# Reading a minibinder's interface with a Haloferax ArsR family transcriptional regulator

Target sequence: MARETLDHETTTRTSRIDDVFEALSNPYRRQLLFALEERNRTRNGSFAPFEVFTEGRDDDGDGVDSTQIELVHVHLPKLSNLGFIDWNRETNEISTGSEWNEIEPLLQLLLTHRDELPVG

Starting binder, 89 residues: SLAALLRVPRMAMKILFTPMPPKEMKKAMKDLKKLTEKELKNATSEKDKEAFREIIRILQDAINDPNMTQEDLGKAMIRVLYILRKAMN

The predicted pose of the binder on its target:
Amino acid sequence: MARETLDHETTTRTSRIDDVFEALSNPYRRQLLFALEERNRTRNGSFAPFEVFTEGRDDDGDGVDSTQIELVHVHLPKLSNLGFIDWNRETNEISTGSEWNEIEPLLQLLLTHRDELPVG
Amino acid sequence: SLAALLRVPRMAMKILFTPMPPKEMKKAMKDLKKLTEKELKNATSEKDKEAFREIIRILQDAINDPNMTQEDLGKAMIRVLYILRKAMN
Repeated sequence: MARETLDHETTTRTSRIDDVFEALSNPYRRQLLFALEERNRTRNGSFAPFEVFTEGRDDDGDGVDSTQIELVHVHLPKLSNLGFIDWNRETNEISTGSEWNEIEPLLQLLLTHRDELPVG
Repeated sequence: SLAALLRVPRMAMKILFTPMPPKEMKKAMKDLKKLTEKELKNATSEKDKEAFREIIRILQDAINDPNMTQEDLGKAMIRVLYILRKAMN
């Protein structure tokens, strides 16, 4: 009855920051979010998420590598469900989501520190 | 130079961006915990002490987790950096 939907918890203040930590916990999700942040600064728009991971194009597995499978089944749904991206399944493109302002400051912090890491 | 500010977050950033096997993940967290304990001993402000105690707790919980994953390590490092940024403001 009602499917327990009234136990649907609204976003809480502390769980919001935990959502940011969860989104950033995986290196593939970080790569996607960094790419989105960079495009957000230089141009406005969406992009195909596989473009971030196509640099290994001479890997001839099955034409579908495990990163792409994981992206579609784990990472894009997770980021979309958290509200940090909008994923258009018809075009297979992503753009910033309604909660982007909650994650962007930490993305900028990470990008700044990544650029400052020692060469080595 | 703000070197005291930099040792713990620098190690956390290095861990975050360095892929490592599961055995090395626990060692990295133990090393960061040891560094943070050293900085807690030298801390003079209550905000810094509180931040370092929280970081030590996070790291100990992660070290005790027998099912620690690379994502768990990443999450812990992000939390460390966030806590330190908040304390420095």

The site is mostly helical. It combines the target's hydrophobic I17, F21, L24, F34, L109, L110 and L117 with polar and charged residues, including target E22, S25, N26, R29 and R30. The binder meets it with helices 1 and 4.

Structures and binding outcomes alike are computed, not measured. Each mutant is made from the incumbent, the best design so far, and its replacements carry forward only if it improves on that design. Residues belong to the binder unless identified as the target's.

## Helix 4 and the target's I17 to R29 stretch

Q: What do K75S and I78F, both in helix 4, do to the starting design?

A: Predicted affinity decreases sharply. In the incumbent, K75 rests against target F21 and forms a salt bridge with target E22, while I78 nestles among target F21, L24 and L110. Serine gives up the charge, and phenylalanine may crowd the hydrophobic patch. The mutant cannot be placed reliably, so both explanations are inferences.

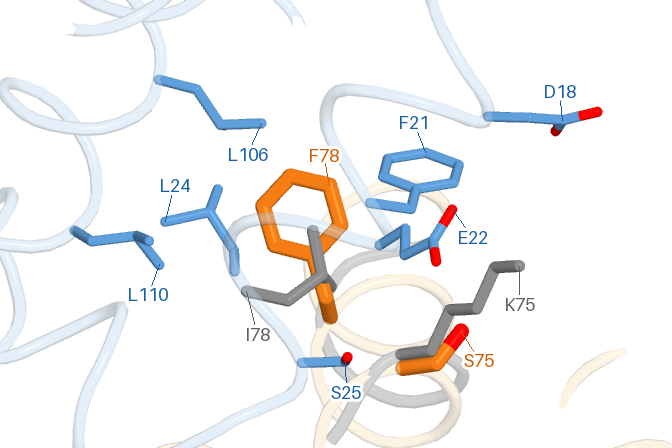
I78F and K75S near target F21, E22, L24 and L110, with old side chains gray, new ones orange and target residues blue. The close-ups each come from a single predicted structure, whose polar contacts are dashed; some don't hold up in repeat predictions, and the text doesn't count them.

Q: How does the loop replacement T18V fare with Y82M in helix 4?

A: This mutant is predicted to bind far more weakly. T18 has no lasting contact, whereas Y82 lies against target I17 and F21. A flexible methionine may cover them less well than a flat ring, although T18V could also contribute.

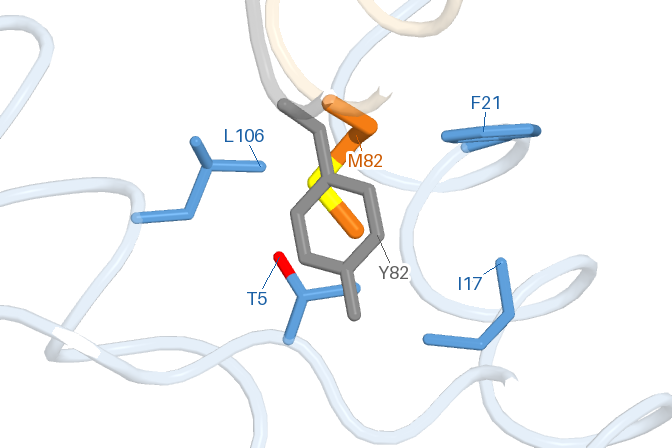
Y82M beside target I17, F21 and L106.

Q: What follows from Q70N and E71M, neighbors in helix 4?

A: Binding becomes much less likely, by the model. Q70 only grazes target S25, but E71 hydrogen-bonds to target N26 and pairs with the charge of target R29. Methionine cannot reproduce these interactions, which plausibly outweighs any relief from repulsion by nearby target E22.

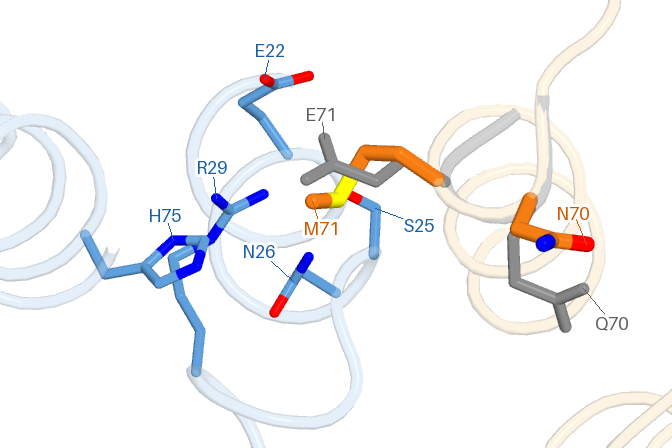
E71M and Q70N overlaid on the incumbent's pose, near target E22, S25, N26 and R29.

Q: What happens with R10Y in helix 1 and Y82N?

A: There is a large decrease in predicted affinity. R10 has no regular partner on the target, so suspicion falls on position 82. Small, polar asparagine is probably a poor substitute for a ring against target I17 and F21.

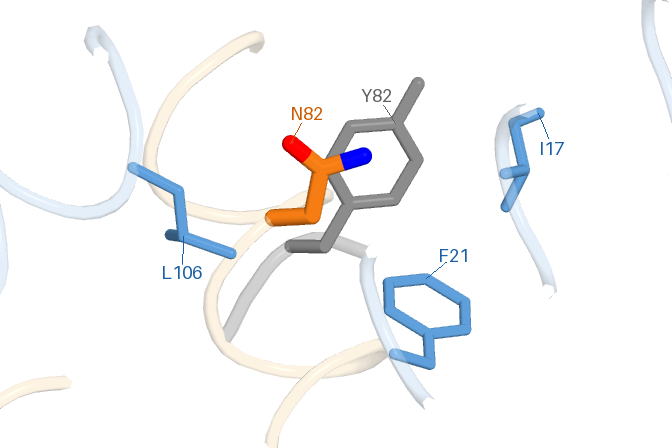
Y82N with target I17, F21 and L106.

Q: And if Y82F accompanies R10L and K14T in helix 1?

A: Modelled binding is again much weaker, with no dependable bound structure. Phenylalanine retains the ring that meets target I17 and F21, and K14 merely brushes target L117. The incumbent's contacts do not explain the loss, and the missing hydroxyl cannot be singled out.

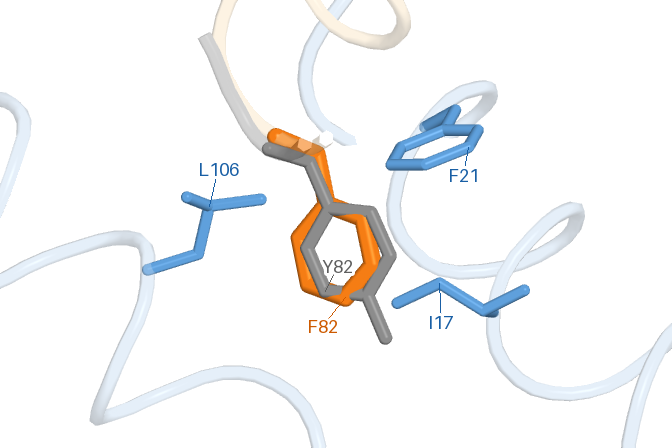
Y82F superimposed on the incumbent's pose beside target I17, F21 and L106.

## Helices 1 and 4 across the hydrophobic surface

Q: What is the effect of F17H in helix 1 with R79S in helix 4?

A: Predicted affinity decreases. F17 touches target F34, R114 and L117, but histidine keeps only the last. S79 still meets target F21, as arginine does. Elsewhere, Y82 gains target L106 and I78 loses target L110. The smaller, more polar ring at 17 probably leaves hydrophobic surface less well covered.

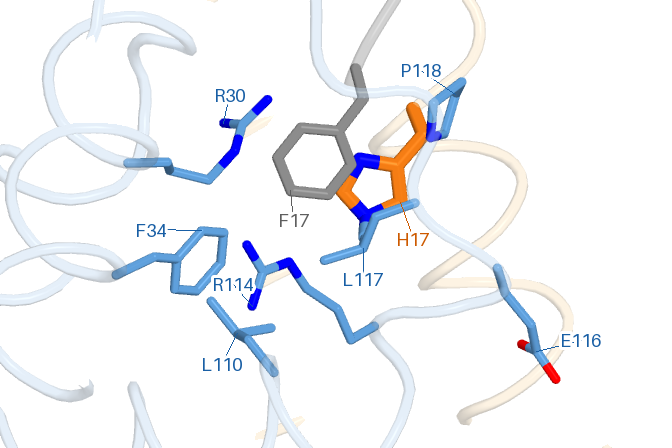
F17H among target F34, R114 and L117.

Q: How does M13Q in helix 1 combine with I78M?

A: The model makes this mutant far less likely to bind. M13 leans on target L110 and H113, and I78 also reaches that leucine. Adding a polar amide at one position and flexibility at the other may loosen a cluster shared by both helices.

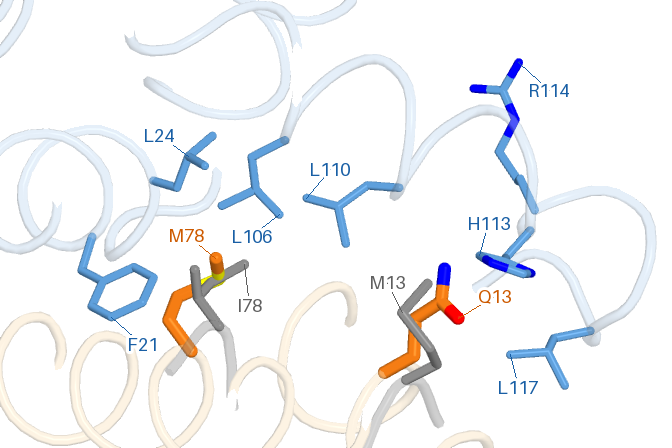
I78M and M13Q around target F21, L24, L110 and H113.

Q: What comes of E71L, G74L and I78E, all in helix 4?

A: Predicted affinity falls steeply. L71 cannot make glutamate's polar links to target N26 and R29, L74 adds bulk where glycine skims target S25, and E78 brings charge to the patch of target F21, L24 and L110. Any of these could be responsible.

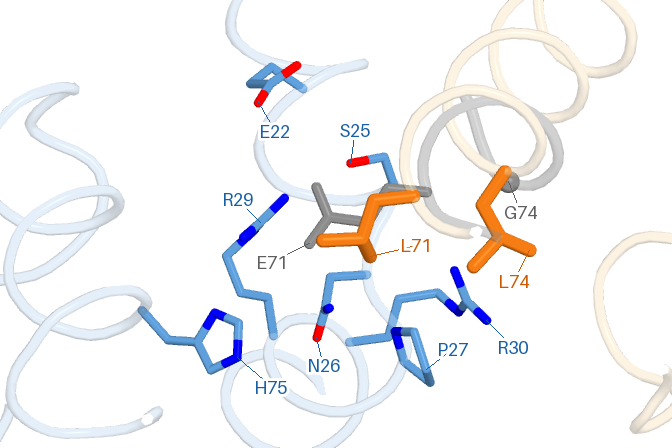
E71L and G74L overlaid on the incumbent's pose near target S25, N26, R29 and R30.

Q: Where does L16W in helix 1 lead when joined by K75R and Y82M?

A: It leads to much weaker predicted binding. L16 sits against target R30 and shares a backbone hydrogen bond with it, a fit that bulky tryptophan might disturb. R75 keeps the charge suited to target E22, but Y82M again removes the ring facing target I17 and F21.

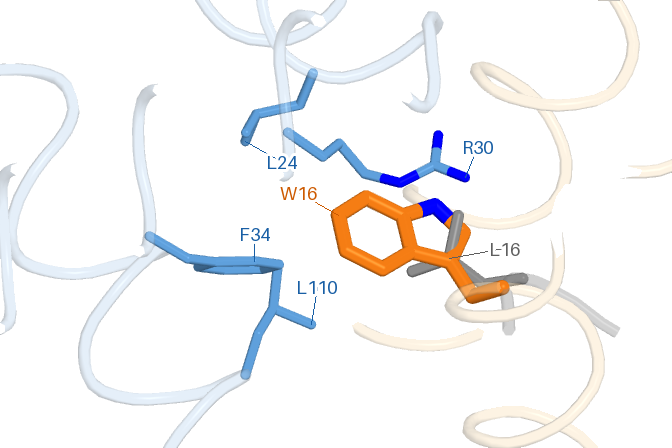
L16W beside target L24, R30, F34 and L110.

Q: How do L16I, F17Y and E71D compare with the incumbent?

A: The mutant is predicted to bind more weakly. I16 preserves the contacts with target R30. Y17 keeps phenylalanine's partners and adds packing against target L110, plus a hydrogen bond to its backbone. D71 holds target N26 and R29 but is no longer close to target S25 or E22. Shorter reach at 71 or the cost of burying a hydroxyl may matter, though the contacts give no clear answer.

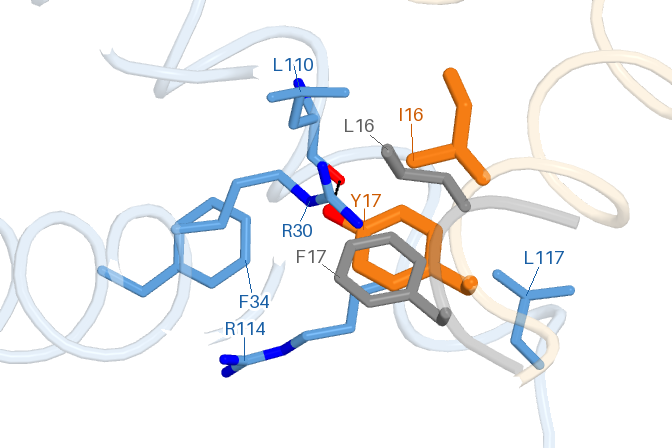
F17Y and L16I with target R30, F34, L110, R114 and L117.

Q: What do the aromatic replacements K14F, E71Y and R79F produce?

A: They produce a large drop in predicted affinity. Tyrosine forfeits the salt bridge from E71 to target R29. Rings at 14 and 79 might in principle suit target L117 and F21, but no trustworthy structure shows them doing so.

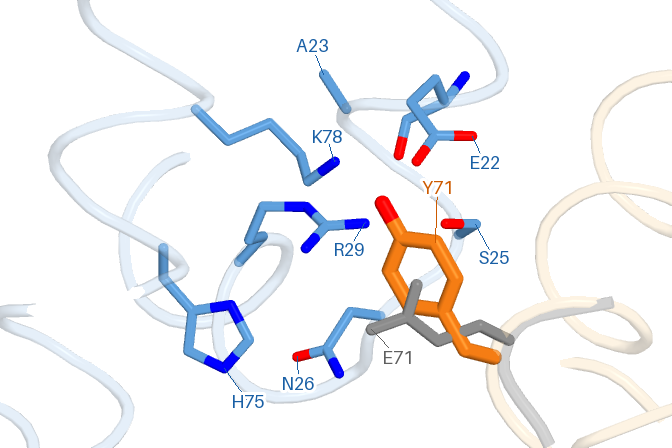
E71Y superimposed on the incumbent's pose near target E22, S25, N26 and R29.

Q: What results from L16I with K75N and R79K?

A: Binding is far less likely, by the model. I16 can retain target R30, as seen earlier, and K79 remains long and positive. Asparagine at 75 is a reasonable suspect because it loses the salt bridge to target E22 and offers less surface to target F21.

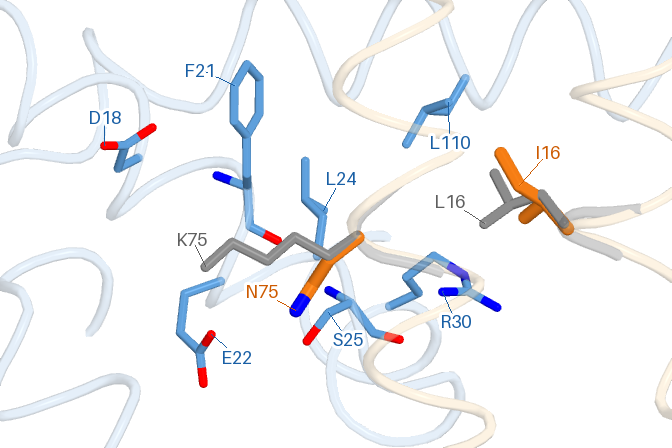
K75N and L16I overlaid on the incumbent's pose with target F21, E22 and R30.

## The target's P105 to L117 stretch and its surroundings

Q: How does the binder respond to F17N with Y82H and R85I in helix 4?

A: Its predicted affinity decreases greatly. The aromatic residues facing target F34 and target F21 both become smaller and more polar, which likely weakens packing on both helices. Isoleucine may also fall short of target L109, which R85 reaches.

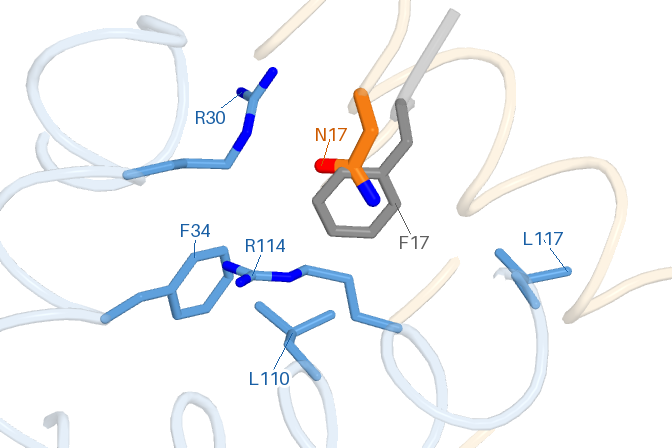
F17N amid target F34, L110, R114 and L117.

Q: What about R10F and M13N, which alter only helix 1?

A: Much weaker binding is predicted. R10 has no stable contact to lose, but short, polar asparagine probably cannot fill methionine's place against target L110 and H113. This agrees with the M13Q mutant, though neither isolates position 13.

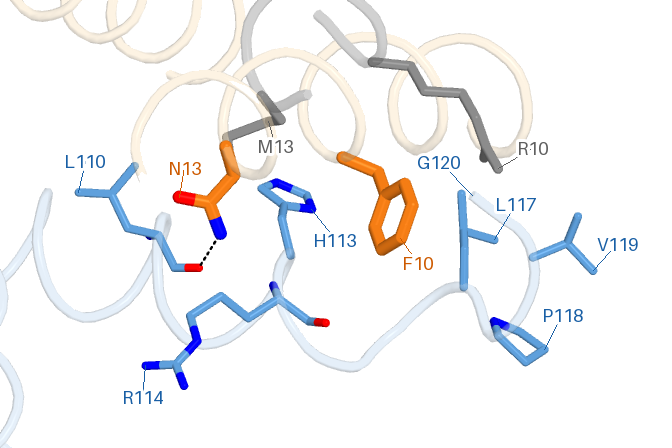
M13N and R10F near target L110, H113 and L117.

Q: What does pairing R79G with R85K do?

A: It lowers predicted affinity. K85 maintains the contact with target L109, while G79 scarcely reaches target F21. M13 picks up target R114, and F17 lets go of target L117. Glycine is the likelier cause, since it removes side-chain packing and tends to destabilize helices.

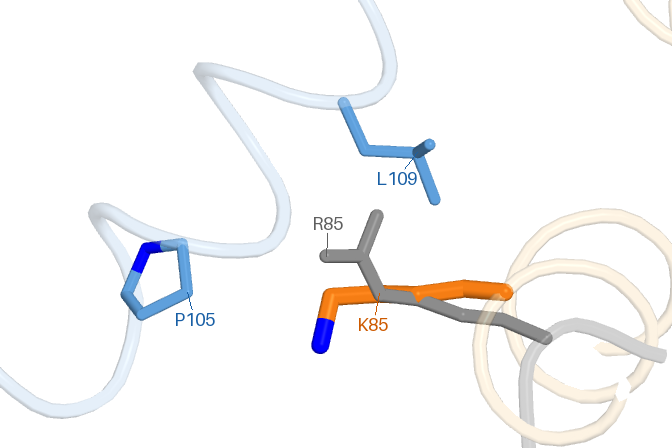
R85K next to target P105 and L109.

Q: How do L16F, E71Y and the helix 4 replacement L81Y fare?

A: The model rates binding as much less likely. E71Y again removes the charge facing target R29. Larger rings may also fit badly at 16, against target R30, or at 81, where leucine only lightly touches target L110.

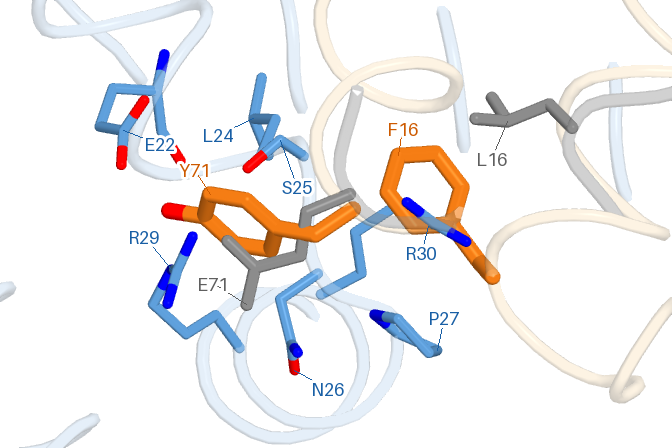
E71Y and L16F laid over the incumbent's pose near target N26, R29 and R30.

Q: What is the outcome of R10M with L16A?

A: Predicted affinity drops a long way. Alanine trims away most of the side chain resting on target R30. A backbone hydrogen bond does not require leucine, but leucine's packing may hold it in position. An effect of R10M cannot be excluded.

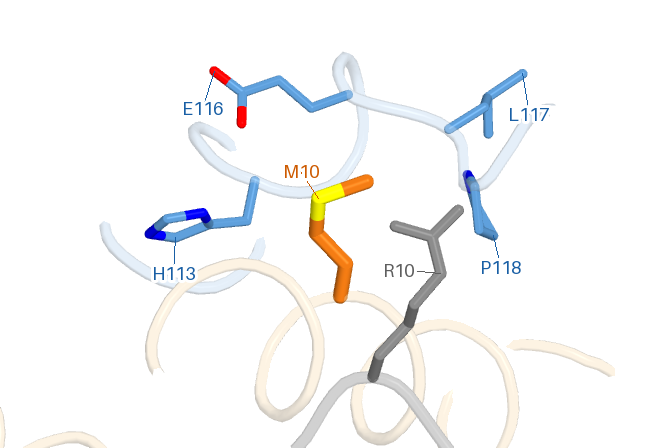
R10M with target H113, E116, L117 and P118.

Q: What does pairing K14R with R85K do?

A: Predicted affinity increases, and this mutant becomes the incumbent. R14 gives up lysine's faint contact with target L117, while K85 meets target L109 as arginine does. Both charges are conserved, and the contacts do not explain the gain. The result does add to the suspicion that glycine hurt the earlier R85K mutant.

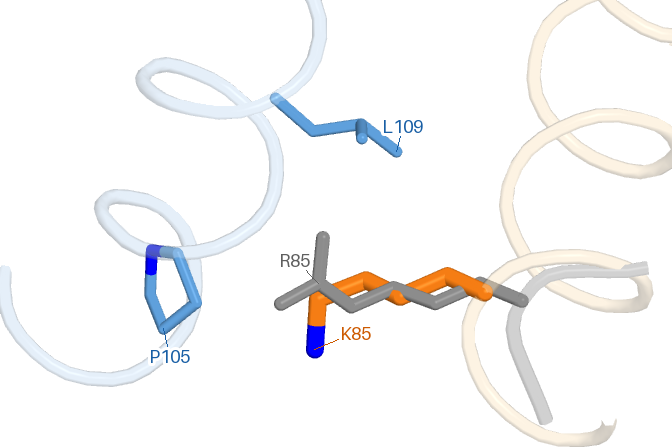
R85K alongside target P105 and L109.

## The middle of helix 4

Q: With R14 and K85 in place, what follows from G74S, M77L and I78L?

A: The mutant is predicted to bind more tightly and takes over as incumbent. S74 settles against target S25, where glycine only skims target S25 and R30. L78 keeps target F21, L24 and L110, and position 77 has no persistent contact before or after. Elsewhere, F17 gains target L110, E71 hydrogen-bonds to target S25, and K75 also meets that serine. A snugger fit around target S25 may explain the gain, but no single replacement can take the credit.

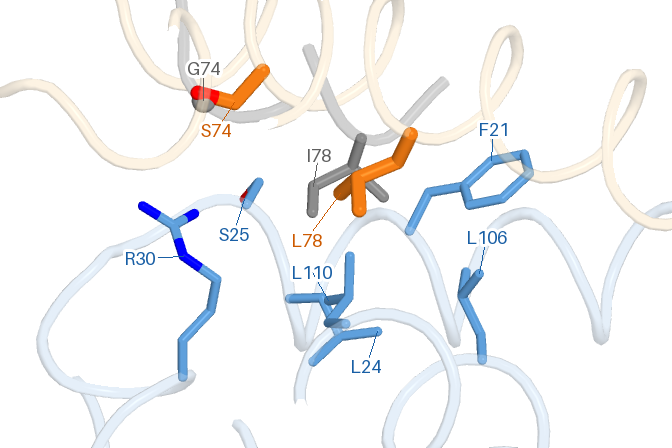
I78L and G74S among target F21, L24, S25 and L110.

## The whole interface

The best design carries K14R, G74S, M77L, I78L and R85K, and is predicted to bind far more tightly than the start, with a confidently modelled interface.

Final sequence: SLAALLRVPRMAMRILFTPMPPKEMKKAMKDLKKLTEKELKNATSEKDKEAFREIIRILQDAINDPNMTQEDLSKALLRVLYILKKAMN

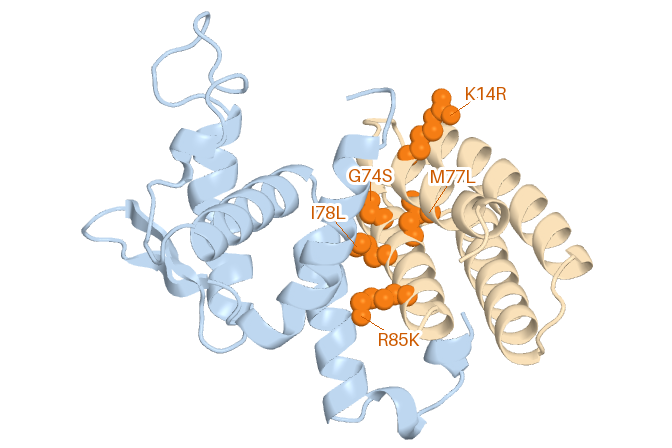
The final complex, with the target pale blue, the binder pale orange and side chains that differ from the start as orange spheres.

Every mutant combines replacements, so preferences at single positions remain inferences. On helix 1, the predictions favor hydrophobic side chains: M13 against target L110 and H113, L16 against target R30, and F17 spanning target F34, L110, R114 and L117. On helix 4, they favor a branched aliphatic residue such as L78 among target F21, L24 and L110, with Y82 over target I17 and F21.

Around this core, they favor E71 for target S25, N26 and R29, a small serine at 74, and long positive side chains that also pack. In the final design, K75 and R79 lie against target F21 and form salt bridges with target E22 and D18, respectively, while K85 meets target P105 and L109.

The predictions argue against making the hydrophobic positions polar, removing the charges at 71 and 75, putting large rings at 16 or 78, and cutting 16 or 79 down to a minimal residue. They favor modest changes of shape that preserve the hydrophobic core and its surrounding salt bridges.